# Mutating a nanobody against a Rummeliibacillus phosphopantetheine-binding protein

The target is a phosphopantetheine-binding protein from Rummeliibacillus, or possibly one domain of it: MTKQELKTLVQEYLDEDLEEVDWTESLLDLGMDSIRMMAIVDDIRVTGINVNFMEFAEKPSLEGWYNAITLHTN

The starting binder is a 120-residue nanobody: DVQLVESGGGLVQPGGSLRLSCAASGDSISNLFVGWYRQAPGKQRELVATIETSGFINYADSVKGRFTISRDNAKNTVYLQMNSLRPEDTAVYYCNALRLGPYGPIYSYWGQGTLVTVSS

Structure prediction before any mutation:
Amino acid sequence: MTKQELKTLVQEYLDEDLEEVDWTESLLDLGMDSIRMMAIVDDIRVTGINVNFMEFAEKPSLEGWYNAITLHTN
Amino acid sequence: DVQLVESGGGLVQPGGSLRLSCAASGDSISNLFVGWYRQAPGKQRELVATIETSGFINYADSVKGRFTISRDNAKNTVYLQMNSLRPEDTAVYYCNALRLGPYGPIYSYWGQGTLVTVSS
Repeated sequence: MTKQELKTLVQEYLDEDLEEVDWTESLLDLGMDSIRMMAIVDDIRVTGINVNFMEFAEKPSLEGWYNAITLHTN
Repeated sequence: DVQLVESGGGLVQPGGSLRLSCAASGDSISNLFVGWYRQAPGKQRELVATIETSGFINYADSVKGRFTISRDNAKNTVYLQMNSLRPEDTAVYYCNALRLGPYGPIYSYWGQGTLVTVSS
């Protein structure tokens, strides 16, 4: 999963425009919640990447999620 | 309010086994995302193993094939079976639980930790 693909996926769940967002910024400050976070994890798992929800909850930013996805890609 | 109590830590020789327990109170573990973390002296805390409410399990690469996470809903307890222990597994082991609210919030709870020492 590329950075652009992740950003596009997350954008489907947030009203805030992500084009100008710093990738280290907390998605919780942008309106992310546990329900949408789990839905995003499920969407990623459908593509065959077994990401861990607790990693997403621990570092809830685009950078943190991209790094977690990279760890589980292979 | 959820409380977590770890137990089962101790001193063990390389190649030995230990079983850690995380006993929960204040909610059913069937409603919790539970993880084992560890922190060695001078190192950052790292995730070891997780079990989600659905039963989805994940392991750190460093423990795959040696550690097994499981849960017993009747005892409201999550276990970490640690086999083939190595000196690098020496750490304080912490249980963490996440409770997802039905409409948004994530609540996080930590135990006090249990020390595991692997030394000849």

The site includes the target's helical residues Ser34, Ile35, Met38, Arg45, Phe53, Met54 and Ala57, along with the loop from Asn50 to Asn52. Nanobody residues are numbered sequentially, not by an antibody scheme. All structures and binding effects here are computed rather than measured.

## 1. N58T + Y103S

Consider N58T + Y103S: predicted affinity is about that of the starting design. Binder position 58, in CDR2, trades a hydrogen bond to the target's Asn50 backbone for one to Asn52, while position 103 stays peripheral. The start remains the best design so far.

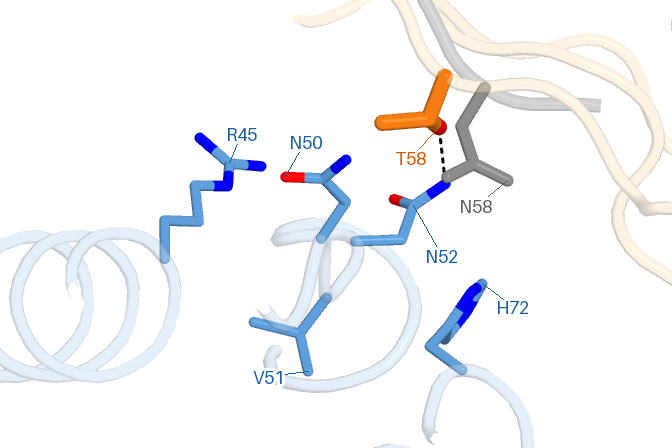
N58T near the target's Asn50 and Asn52, with the old side chain gray, the new one orange and target residues blue. In every panel, a dashed line is a polar contact in that particular model; the discussion ignores those that don't recur across predictions.

## 2. E52I + F56R + L100I

If E52I + F56R + L100I is applied, predicted binding goes down, and no reliable complex emerges. Isoleucine cannot reproduce binder Glu52's salt bridge to the target's Arg45 or its hydrogen bond to the Phe53 backbone. That is a plausible cause, though the mutations are not separated here.

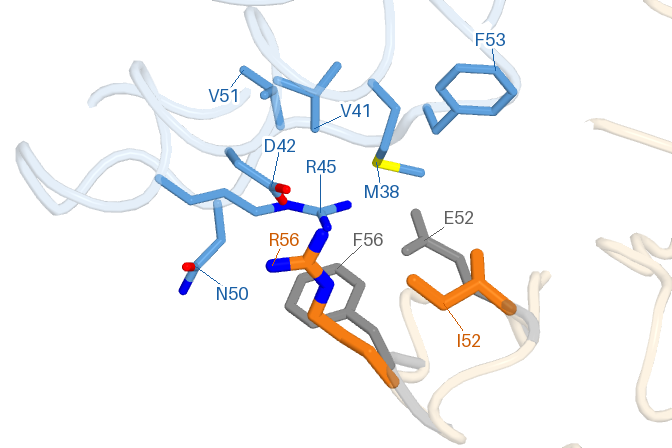
F56R and E52I, laid onto the earlier pose, near the target's Arg45, Asn50 and Phe53.

## 3. G35D + P105A

Judged against the best design so far, the G35D + P105A mutant's modelled hold is neither firmer nor looser. Binder Asp35 meets the target's Met54 but sits near the like-charged Glu58. Binder Tyr37 and Asn58 gain hydrogen bonds while Thr50 loses one, so the changes may cancel.

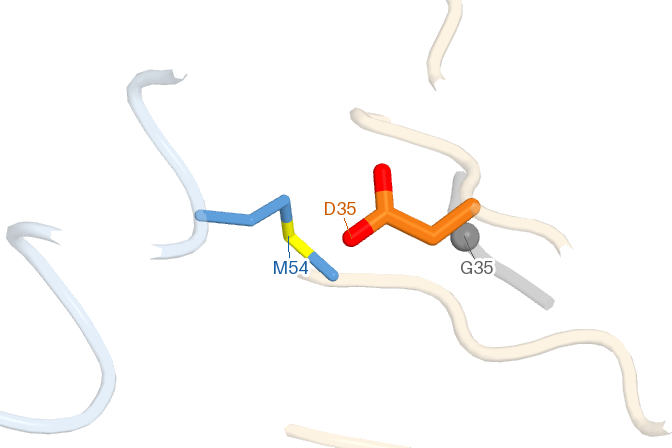
G35D beside the target's Met54.

## 4. G101N

With G101N, predicted affinity is essentially unchanged. This CDR3 position goes from grazing the target's Ser34 to making a backbone hydrogen bond with it, without evident benefit.

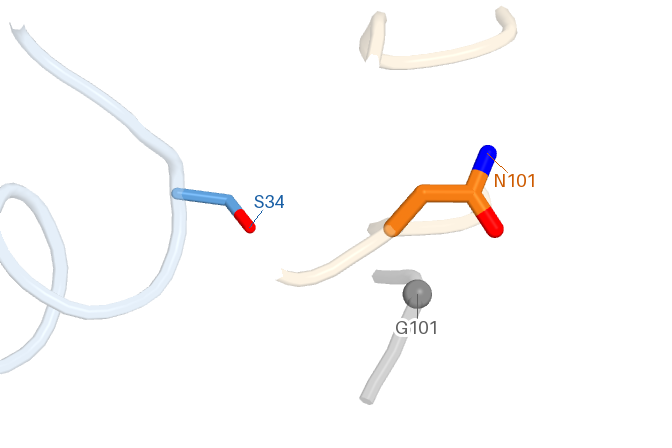
G101N beside the target's Ser34.

## 5. L98N

If L98N is applied, binding is expected to fall. Leu98, in the binder's CDR3, rests against the target's Phe53 and Met54, whereas the mutant has no dependable placement. A polar amide probably suits this greasy surface poorly.

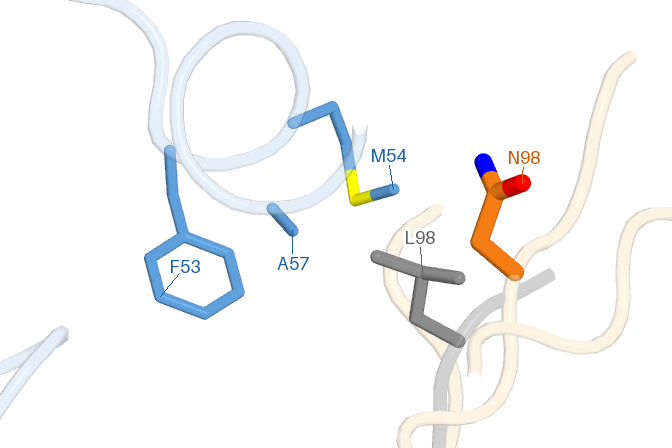
L98N with the target's Phe53, Met54 and Ala57.

## 6. P105M

The P105M mutant's computed hold is about the same. Binder Pro105 only brushes the target's Ser34, and methionine finds no lasting partner. Binder Leu98 also loses contact with Phe53, at no apparent cost.

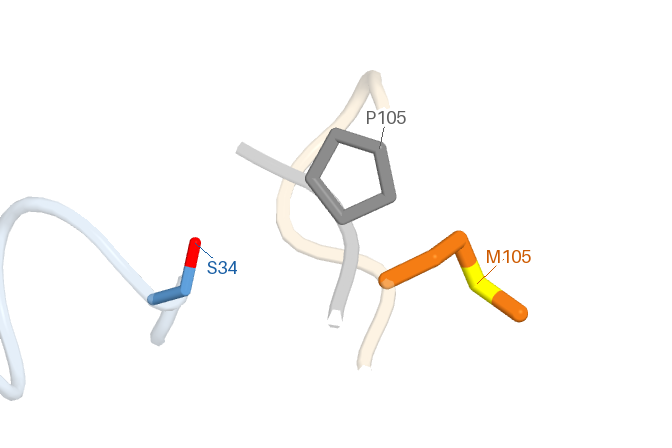
P105M near the target's Ser34.

## 7. G35L + T50Y + I106Y

Consider G35L + T50Y + I106Y: predicted affinity is lowered, and the binding mode becomes uncertain. All three add bulk, and T50Y replaces a residue that hydrogen-bonds to the target's Asn52 and touches Met54. Crowding is possible, but no single mutation can be blamed.

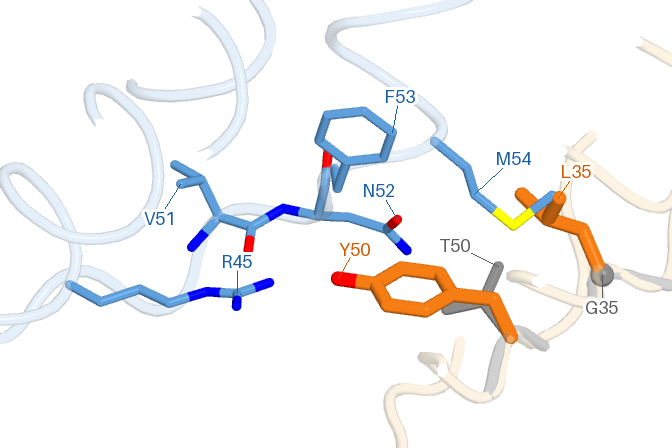
T50Y and G35L, laid onto the earlier pose, near the target's Asn52, Phe53 and Met54.

## 8. F33S

If F33S is applied, modelled binding weakens. The ring of Phe33, in the binder's CDR1, lies against the target's Met38, Phe53 and Met54. Small, polar serine cannot cover that hydrophobic cluster, which likely explains why no convincing complex forms.

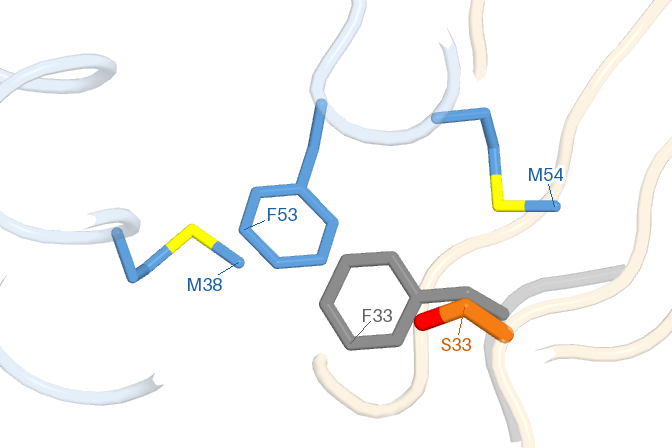
F33S facing the target's Met38, Phe53 and Met54.

## 9. L100W

Against the best design so far, the L100W mutant's predicted hold is looser. Binder Leu100 fits against the target's Ser34 and Phe53, but the tryptophan version cannot be placed reliably. The indole may be too large for this space.

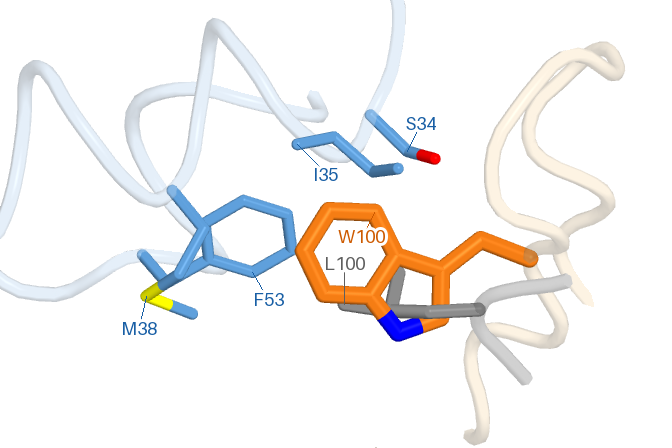
L100W among the target's Ser34, Ile35, Met38 and Phe53.

## 10. I106G

Consider I106G: predicted affinity rises, making this the best design so far. Binder position 106 gives up its packing against the target's Ser34 and Met37, and Leu47 and Thr50 also lose some contact. In exchange, binder Leu100 reaches Met38, the Gly101 backbone hydrogen-bonds to Ser34, and Tyr37 bonds to Glu58. Removing the side chain seems to let CDR3 settle differently.

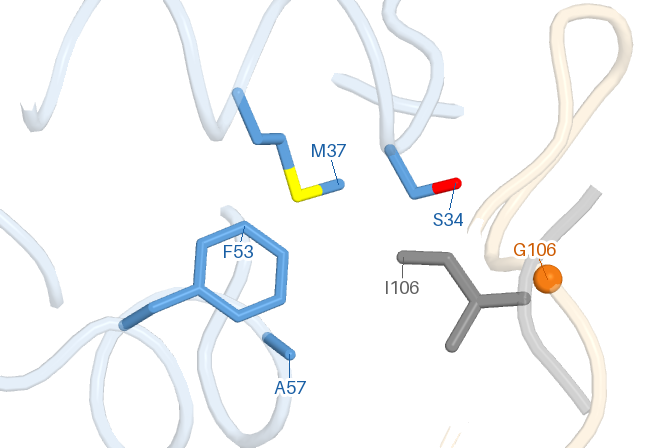
I106G near the target's Ser34 and Met37.

## 11. L100I

If L100I is applied, predicted binding stays flat. The binder's new isoleucine keeps the target's Ser34 and Phe53 but exchanges Met38 for Ile35, apparently an even hydrophobic trade. Leucine stays for now.

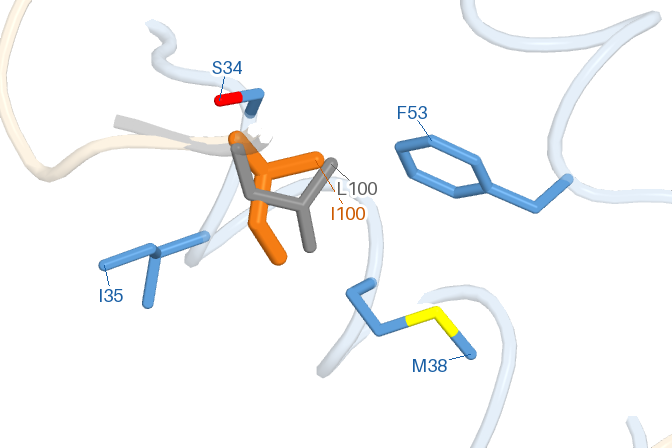
L100I among the target's Ser34, Ile35, Met38 and Phe53.

## 12. P105G

The P105G mutant's modelled hold is far looser, with no trustworthy pose. Binder Pro105 now leans on the target's Leu28. Glycine removes that contact and creates three consecutive glycines, perhaps leaving CDR3 too flexible. Alanine and methionine were tolerated here, but with Ile106 present.

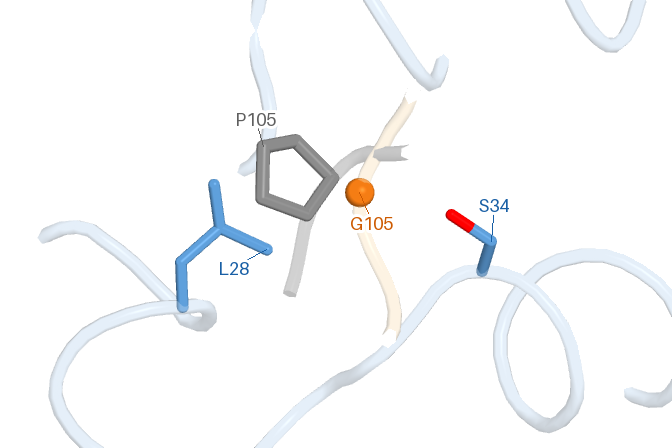
P105G near the target's Leu28 and Ser34.

## 13. F56R + N58F + L100I

With F56R + N58F + L100I, predicted affinity rises, and all three are carried forward. Binder Phe58 spreads across the target's Asn50, Val51, Asn52 and His72, where asparagine touched only Asn52. Arg56 still lies along the target's Arg45, despite their like charges, and now hydrogen-bonds to Asn50. Ile100 adds Ile35 while retaining Met38.

L100I alone was neutral, which suggests the CDR2 changes contribute. Two of these mutations also appeared in mutant 2, casting suspicion on E52I there, although the background differs.

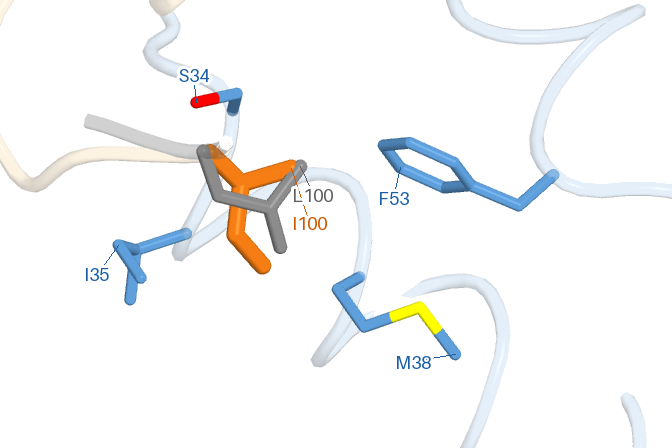
L100I with the target's Ser34, Ile35, Met38 and Phe53.

## 14. S54D

If S54D is applied, binding is predicted to go up, giving a new best design so far. Neither serine nor aspartate at this CDR2 position keeps steady contact with the target, so the contacts do not explain the gain.

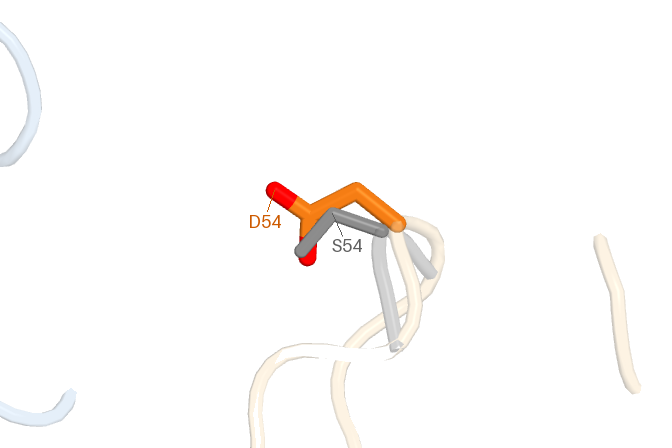
S54D, with no target residue close enough to be drawn.

## 15. L98F + P105G

Judged against the best design so far, the L98F + P105G mutant's computed hold is firmer, and both mutations are kept. Binder Phe98 touches the target's Ser34, Phe53 and Ala57, where leucine reached only Phe53. Position 105 lets go of Leu28, Pro102 leaves Ile35, and the backbone hydrogen bond to Ser34 passes from binder Gly101 to Gly106.

P105G alone was very damaging earlier. The larger ring may steady the loop, but the background has also changed, so credit cannot be assigned.

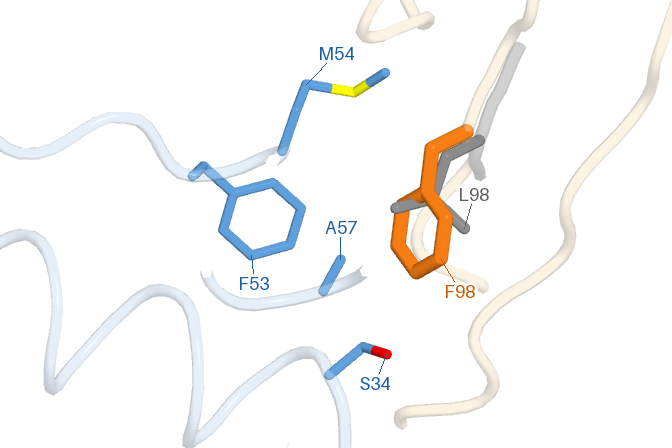
L98F with the target's Ser34, Phe53, Met54 and Ala57.

## 16. I100L

Consider I100L: predicted affinity drops sharply. Leucine keeps the target's Ser34 and Phe53 but loses Ile35 and Met38, and binder Gly106 loses its hydrogen bond to Ser34. The two isomers were interchangeable in mutant 11, so the remodelled loop seems to depend on isoleucine's shape.

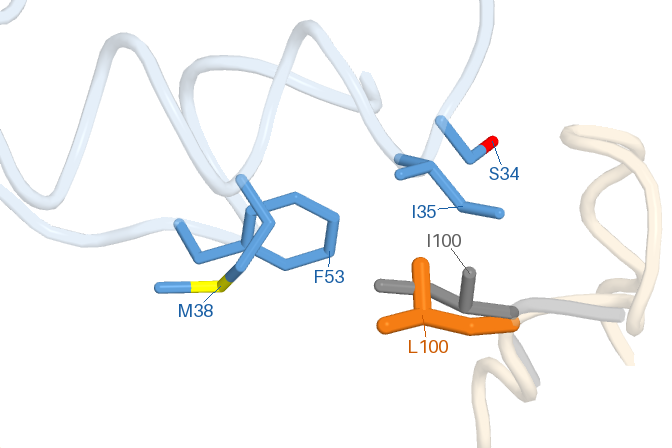
I100L among the target's Ser34, Ile35, Met38 and Phe53.

## 17. G101N + Y103H

If G101N + Y103H is applied, modelled binding goes down. Both binder positions skim the target's Ile35 before and after, and position 103 loses only a faint touch on Asp33. Such small differences do not account for the decline.

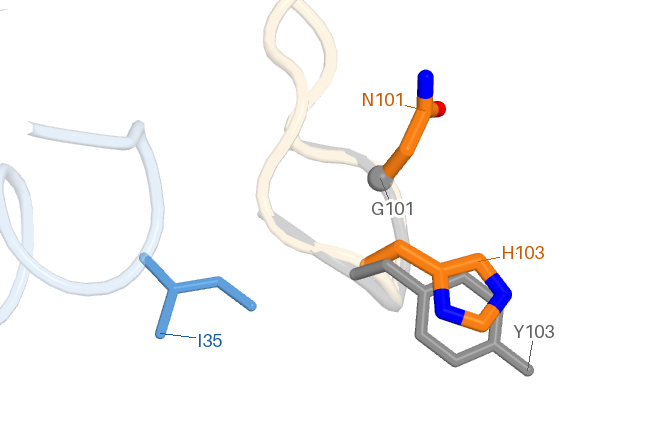
Y103H and G101N near the target's Ile35.

## 18. I100E

The I100E mutant's predicted hold is far looser, and no credible complex is found. Binder Ile100 nestles among the target's Ser34, Ile35, Met38 and Phe53. A carboxylate there would probably shed water without finding a compensating charge.

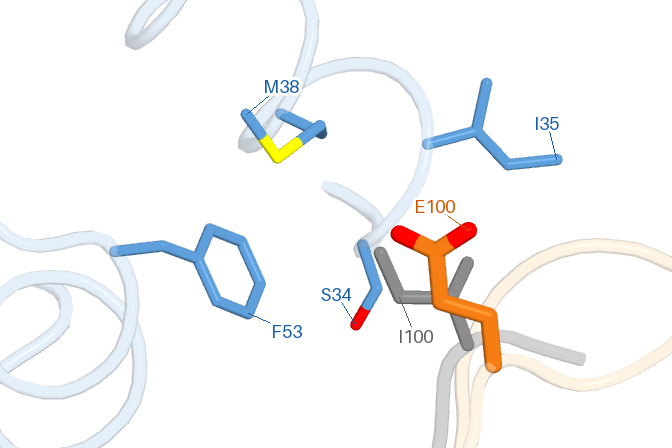
I100E, laid onto the earlier pose, among the target's Ser34, Ile35, Met38 and Phe53.

## The final design

The best design overall is mutant 15, which carries S54D + F56R + N58F + L98F + L100I + P105G + I106G. It is predicted to bind far better than the start, with a confidently modelled interface.

Its sequence is: DVQLVESGGGLVQPGGSLRLSCAASGDSISNLFVGWYRQAPGKQRELVATIETDGRIFYADSVKGRFTISRDNAKNTVYLQMNSLRPEDTAVYYCNAFRIGPYGGGYSYWGQGTLVTVSS

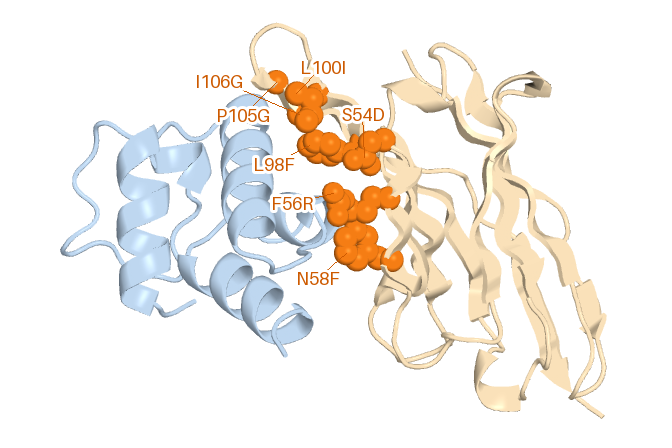
The final complex, target pale blue and binder pale orange, with side chains that differ from the start as orange spheres.

## What this target wants

The predictions favor hydrophobic cover around the target's Phe53, supplied by binder Phe33, Phe98 and Ile100. Fit matters as well as greasiness, since position 100 needs isoleucine rather than leucine in the final loop. Near the target's Ser34 they favor backbone hydrogen bonds, made by binder Gly104 and Gly106.

In CDR2, the favored design keeps Glu52 paired with the target's Arg45 and Thr50 bonded to Asn52. It adds Arg56 and an aromatic Phe58 along the target's Asn50 loop, though these were gained only together, and Asp54 helps for reasons unseen.

The predictions argue against serine at binder position 33, asparagine at 98, and glutamate or tryptophan at 100. Less certainly, they disfavor losing Glu52 or adding bulk at 35, 50 and 106 together. Glycine at 105 is favored only in the final combination, so CDR3 mutations are best judged in the context of the whole design.